Designing a minibinder against a bacterial HIT domain-containing protein

This site on a bacterial HIT domain-containing protein posed a problem of mixed chemistry: small nonpolar side chains lay among charged groups and loop backbone. A binder had to cover the greasy surface without leaving polar atoms cut off from both water and hydrogen-bond partners.

Target sequence: MSYDVNNIFARILRQEIPCNKVFEDDKVLAFHDVHPKAPIHILIIPKGAYINFHDFHQHAEPETIIHLYKKVADIAEQFNLQQSGYRLITNCGVDGGQEVPHYHIHLVGGDKLGTAVGK

Starting binder, 83 residues: NSALMDIFYLLRYAAMKPLDEEDKEQVYSAVDYAKENAEGLEEAVDELREKTAKAIEEGKYSGAENVEKLFELIDERLEELNQ

The predicted pose of the binder on its target:
Amino acid sequence: MSYDVNNIFARILRQEIPCNKVFEDDKVLAFHDVHPKAPIHILIIPKGAYINFHDFHQHAEPETIIHLYKKVADIAEQFNLQQSGYRLITNCGVDGGQEVPHYHIHLVGGDKLGTAVGK
Amino acid sequence: NSALMDIFYLLRYAAMKPLDEEDKEQVYSAVDYAKENAEGLEEAVDELREKTAKAIEEGKYSGAENVEKLFELIDERLEELNQ
Repeated sequence: MSYDVNNIFARILRQEIPCNKVFEDDKVLAFHDVHPKAPIHILIIPKGAYINFHDFHQHAEPETIIHLYKKVADIAEQFNLQQSGYRLITNCGVDGGQEVPHYHIHLVGGDKLGTAVGK
Repeated sequence: NSALMDIFYLLRYAAMKPLDEEDKEQVYSAVDYAKENAEGLEEAVDELREKTAKAIEEGKYSGAENVEKLFELIDERLEELNQ
């Protein structure tokens, strides 16, 4: 319900924890996942304190929402994924497997990806 | 505990690339936070070091030199905080 200001992405945004940066502007930060599930595995996050997709959708300015999606596409092109393909994933809540309560999109690609949902 | 999870994150981060000057300051910041907000930090670091060293000996770990530097920085900062 409330945003935990001490989650690891919040601390990365405050530069208390390092990240292997891919892109940054005033609204967005993107960095390599430290547990990559594919040759390219990038996390793309808004800088605002949004817990998950629903929180972001309900509270972010429309311009910020548009900007985030455009940056996801820009980053996919930077890594040449528009031809070979990629997967965008956002996990929400316990059943979705969300481990960090700061809204983030996984950009995954660079090799053949397995089943979208498994056990 | 989320404060100890920062240490696990740093281990993975250090395995990806050599730690630079900016990284060192952020490692210290994470240690300070964990010391203030988690019990048993020293024990957790010791356990993590043992597991990591075993994985390195078994050839299951990349970035071994970078990770050893991480533990050196953690030890240095903990010593400073315990003064």

All structures and binding outcomes here came from computation, not from experimental measurement.

At the start, the binder's first helix lay against target Ile8, Ile12, Ile17, Pro18 and Val34, with binder Asp6 forming a salt bridge to target Arg11. The second helix added contacts through binder Gln26 and Tyr33. Each step mutated the parent, meaning the best binder so far.

Step 1. R12N+Q26R replaced binder Arg12, which rested on target Val34 and His35, and Gln26, which lay along target Gln15 to Pro18 and hydrogen-bonded to the Gln15 backbone. Computed binding fell sharply, and the parent stayed. No reliable pose emerged. Losing the glutamine's contacts may have mattered, but this step could not separate the two mutations.

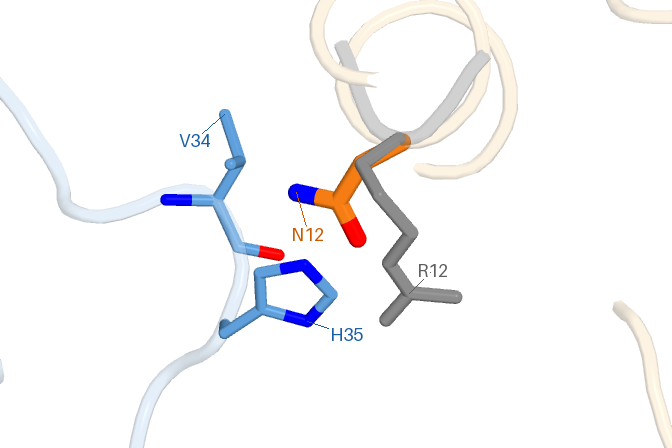
R12N overlaid on the parent's pose, with the old side chain gray, the new one orange, and target Val34 and His35 blue. The close-ups each come from a single predicted structure, whose polar contacts are dashed; the description keeps to bonds found in a majority of the models.

Step 2. Y13D+Q26G changed binder Gln26 again, along with Tyr13, which covered target Pro18, Cys19 and Asn20. The variant badly underperformed in silico and was dropped. It could not be placed with confidence, plausibly because both replacements removed packing surface and glycine also tends to loosen helices.

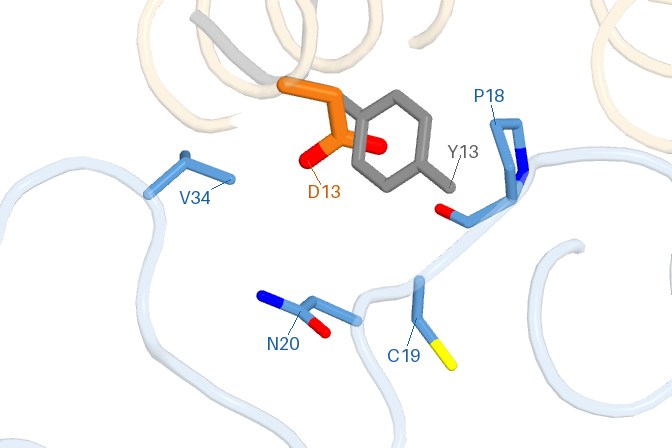
Y13D overlaid on the parent's pose, beside target Pro18, Cys19, Asn20 and Val34.

Step 3. Y9Q+Y13F altered binder Tyr13 and Tyr9, the latter nestled among target Ile8, Ile12, Ile17 and Val34 and hydrogen-bonded to the Pro18 backbone. Computed binding went far down, leaving the parent in place. The pose was unresolved. Since phenylalanine preserved the ring at position 13, losing Tyr9 seemed the likelier cause.

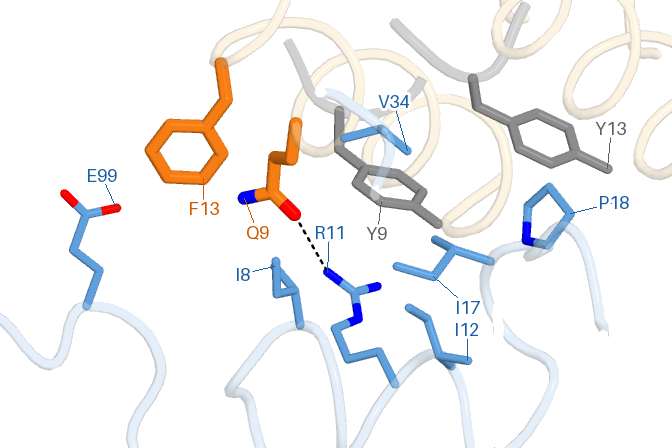
Y9Q+Y13F with target residues including Ile8, Ile12, Ile17, Pro18 and Val34.

Step 4. R12F+S29E replaced binder Arg12, on target Val34 and His35, and Ser29, which grazed target Arg11 and Glu16. This pair was discarded after a steep drop in computed binding. No dependable complex was predicted. The ring may have fitted poorly, or target Glu16 may have repelled the new glutamate.

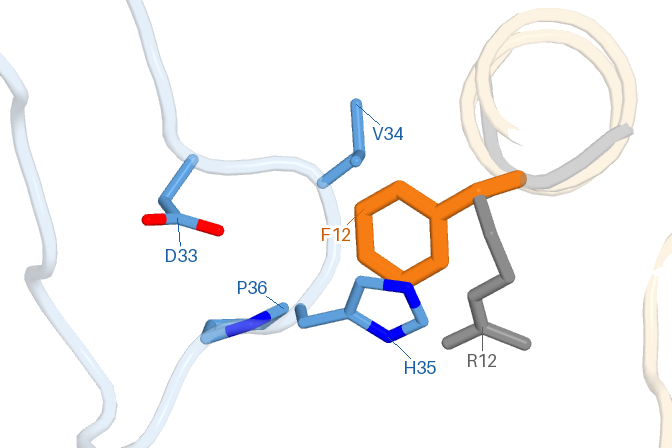
R12F overlaid on the parent's pose, near target Asp33, Val34, His35 and Pro36.

Step 5. P18F+D75E changed binder Pro18 in helix 1 and Asp75 in helix 4, neither in steady contact with the target. Computed binding went up, and the variant became the parent. The new residues made no steady contact either, but the pose shifted. Binder Ser2 gained a hydrogen bond to target Arg11, binder Tyr28 gained one to the target Val34 backbone, and binder Met16 reached target Pro36. Binder Gln26 left target Gln15 and Glu16. The benefit was presumably indirect, perhaps through altered helix geometry.

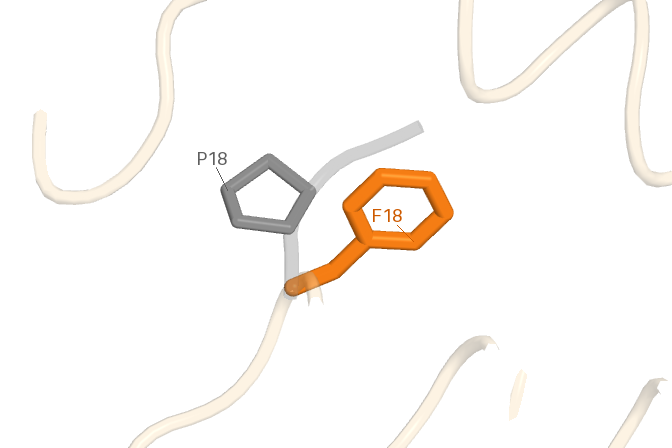
P18F, with no target residue near enough to draw.

Step 6. Y9M+L10D replaced binder Tyr9, in its nonpolar cluster, and Leu10, which leaned on target Ile17 and Pro18. In silico the variant underperformed severely, so the parent remained. No trustworthy pose was found. Methionine could not reproduce the tyrosine's hydrogen bond, and aspartate probably suited the greasy surface poorly.

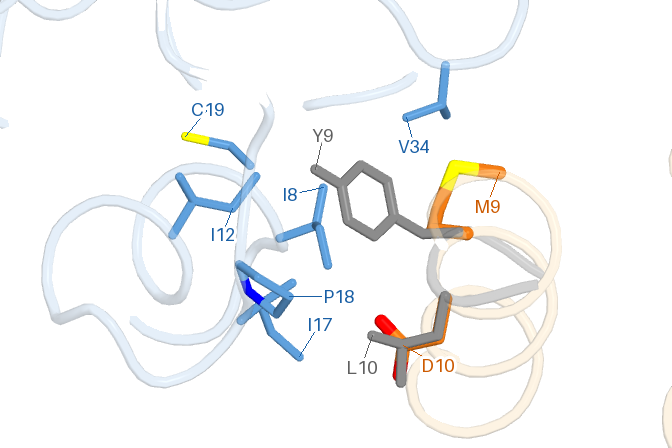
Y9M+L10D overlaid on the parent's pose, with target Ile8, Ile12, Ile17, Pro18, Cys19 and Val34.

Step 7. Y13R+F71L exchanged binder Tyr13, on target Pro18 to Asn20, and Phe71, which had no lasting target contact. A large fall in computed binding ruled the pair out. Its placement was uncertain. Flexible, charged arginine may have been a poor substitute for the ring, although F71L could also have affected the fold.

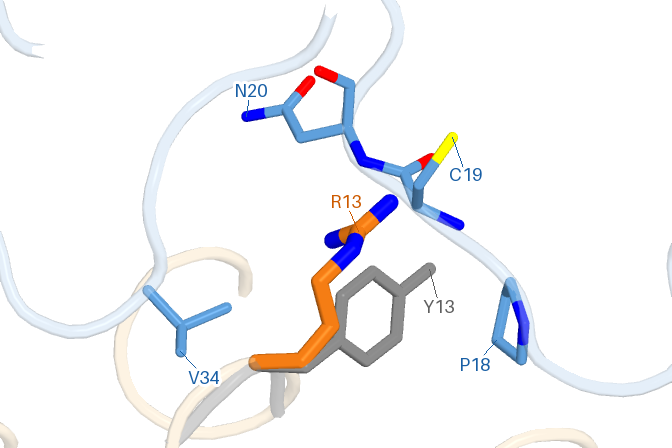
Y13R beside target Pro18, Cys19, Asn20 and Val34.

Step 8. S2Q+Y9M changed binder Ser2, hydrogen-bonded to target Arg11, and Tyr9, among the target isoleucines. Computed binding went down, and the parent was retained. In a shifted pose, binder Gln2 hydrogen-bonded to the target Glu99 backbone and touched Pro101, while binder Met9 kept only target Ile8. The salt bridge from binder Asp6 disappeared, as did packing of binder Leu10 and Tyr13 on target Pro18. This suggested that Tyr9 helped hold the helix in register.

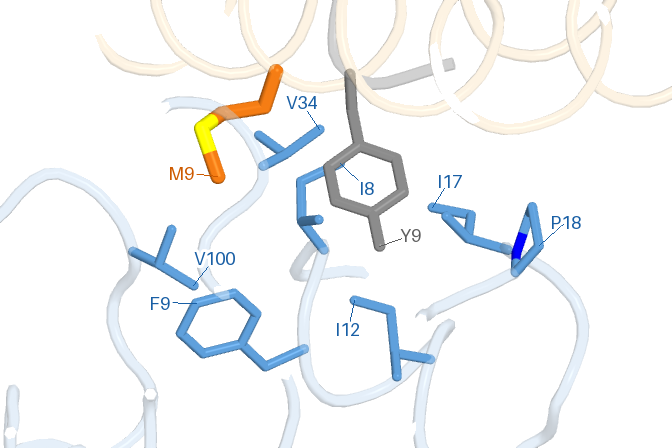
Y9M among target residues including Ile8, Ile12, Ile17, Pro18 and Val34.

Step 9. R12N alone shortened the binder side chain lying on target Val34 and His35. It outperformed the parent in silico and was carried forward. Binder Asn12 kept the Val34 contact, binder Tyr13 and Tyr28 gained packing there, and binder Ser2 hydrogen-bonded to the target Asn6 backbone. Binder Leu10 eased off target Pro18, and Tyr13 off target Asn20. The smaller residue probably let the rings close around Val34. In hindsight, Q26R was the likelier culprit in step 1, though that parent differed.

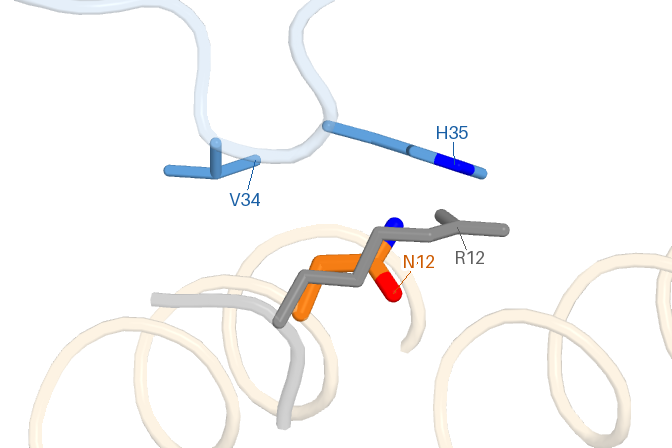
R12N next to target Val34 and His35.

Step 10. L10Q+N12Q replaced binder Leu10, now only brushing target Ile17 and Pro18, and Asn12, on target Val34. Computed binding dropped steeply, and neither mutation was kept. Yet binder Gln10 packed against target Ile17, and binder Gln12 retained Val34 while hydrogen-bonding to target His35. These contacts did not explain the loss.

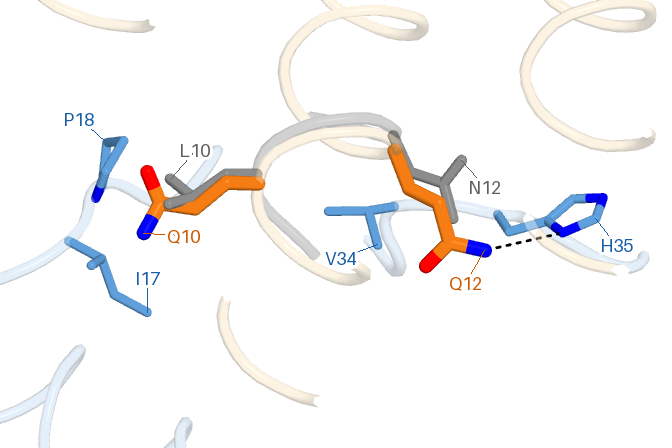
L10Q+N12Q with target Ile17, Pro18, Val34 and His35.

Step 11. Y9M+Y28H altered binder Tyr9, still in its cluster, and Tyr28, which contacted target Val34 and His35 and hydrogen-bonded to the Val34 backbone. The variant underperformed by a wide margin in silico and was set aside. No convincing pose remained, possibly because both helices lost an anchoring ring at once.

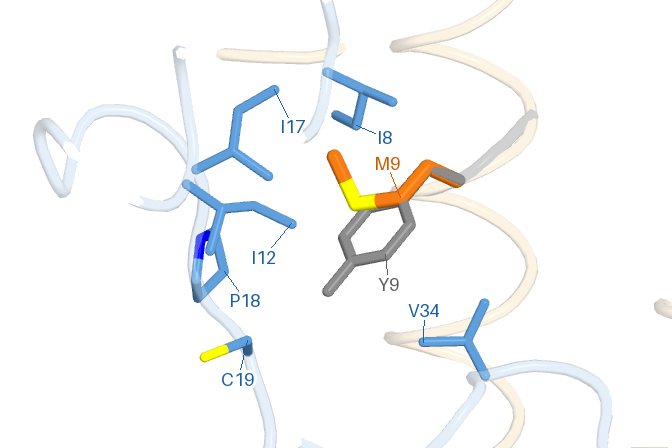
Y9M overlaid on the parent's pose, amid target Ile8, Ile12, Ile17, Pro18, Cys19 and Val34.

Step 12. M16N+R77S changed binder Met16, on target Val34 and Pro36, and Arg77, whose positive charge lay near target Arg11. Computed binding rose, making this the parent. Binder Asn16 only skimmed target Asn20, Val34 and Pro36, and binder Ser77 scarcely reached Arg11. Relief of charge repulsion was a plausible reason, although neither mutation was tested alone.

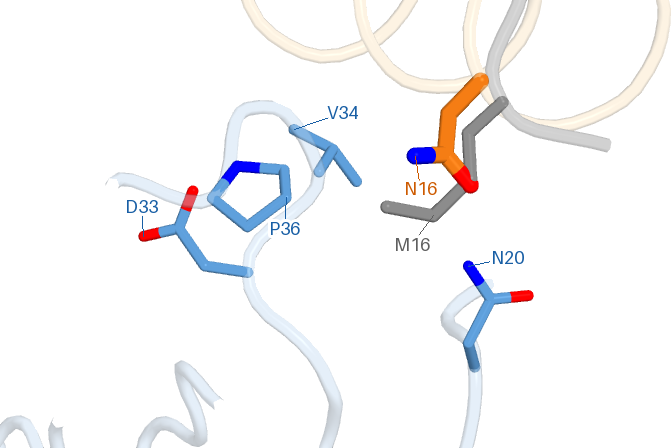
M16N near target Asn20, Asp33, Val34 and Pro36.

Step 13. L70M+L73Y replaced two leucines in binder helix 4, both grazing target Pro18, with Leu73 also near target Glu16. The pair underperformed in silico and was not adopted. Binder Met70 remained marginal, while Tyr73 settled on target Pro18 and binder Asn16 hydrogen-bonded to the target Val34 backbone. The added contacts left the decline unexplained.

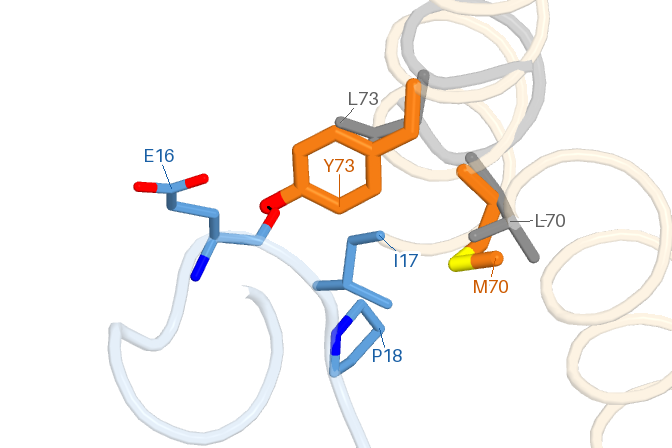
L70M+L73Y beside target Glu16, Ile17 and Pro18.

Step 14. L70I+F71E changed binder Leu70, at the fringe of target Pro18, and Phe71, which lacked steady target contact. Computed binding increased, and both mutations entered the parent. Binder Ile70 now packed against Pro18, while Glu71 made no steady contact. Isoleucine's branching may have fitted the proline ring better, but an indirect contribution from F71E remained possible.

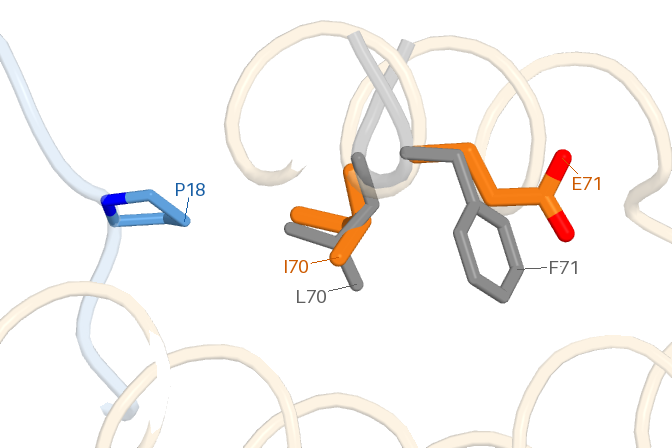
L70I+F71E with target Pro18.

Step 15. L10F+Y13H replaced binder Leu10, lightly touching target Ile17, and Tyr13, on target Pro18, Cys19 and Val34. The parent stood, as computed binding went far down. The complex could not be modelled confidently. Smaller, more polar histidine may have covered the patch poorly, or phenylalanine may have crowded the interface.

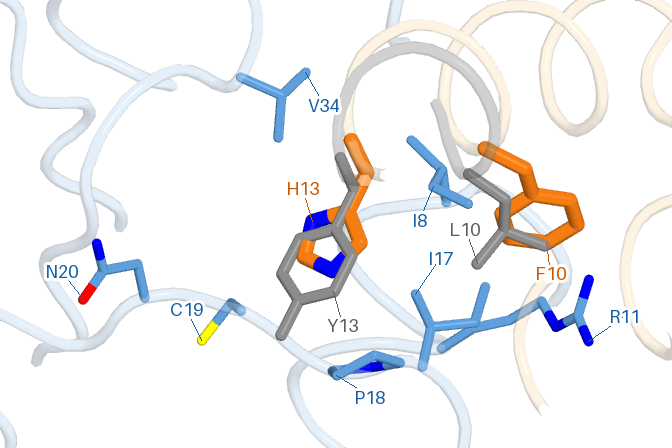
L10F+Y13H with target residues including Ile17, Pro18, Cys19 and Val34.

Step 16. I70F+L73T exchanged binder Ile70, on target Pro18, and Leu73, which skimmed target Glu16 and Pro18. The variant greatly underperformed in silico and was rejected. Binder Phe70 hardly reached Pro18, and Thr73 had no steady contact, suggesting that helix 4 had lost its fit against the proline.

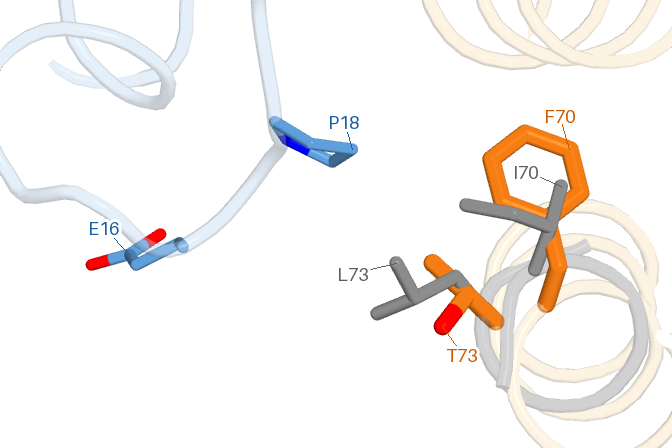
I70F+L73T near target Glu16 and Pro18.

The best design came from step 14 and carried R12N+M16N+P18F+L70I+F71E+D75E+R77S. It far outperformed the start in silico, with a confidently predicted interface.

Final sequence: NSALMDIFYLLNYAANKFLDEEDKEQVYSAVDYAKENAEGLEEAVDELREKTAKAIEEGKYSGAENVEKIEELIEESLEELNQ

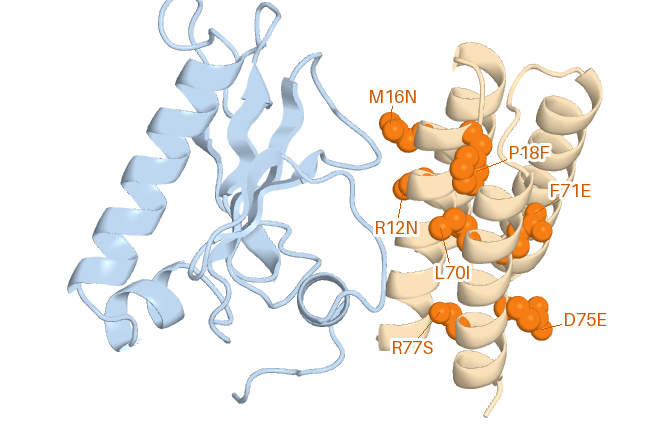
The final complex, with the target pale blue, the binder pale orange, and side chains differing from the start as orange spheres.

The predictions favored three binder tyrosines around target Val34. Tyr9 also covered the target isoleucines and hydrogen-bonded to the Pro18 backbone, Tyr13 lay over target Pro18 and Cys19, and Tyr28 touched target His35 and hydrogen-bonded to the Val34 backbone. Beside them, the preferred binder had a compact asparagine at position 12 and an isoleucine at 70 against target Pro18. Polar contacts completed the modelled interface: binder Ser2 with the target Asn6 backbone, and salt bridges from binder Asp6 to target Arg11 and binder Lys35 to target Glu99.

The predictions disfavored every variant that replaced one of those tyrosines or binder Leu10 or Leu73, and leaned against positive charge at binder position 77, near target Arg11. These cautions all came from paired mutations, so they applied less firmly to any single residue.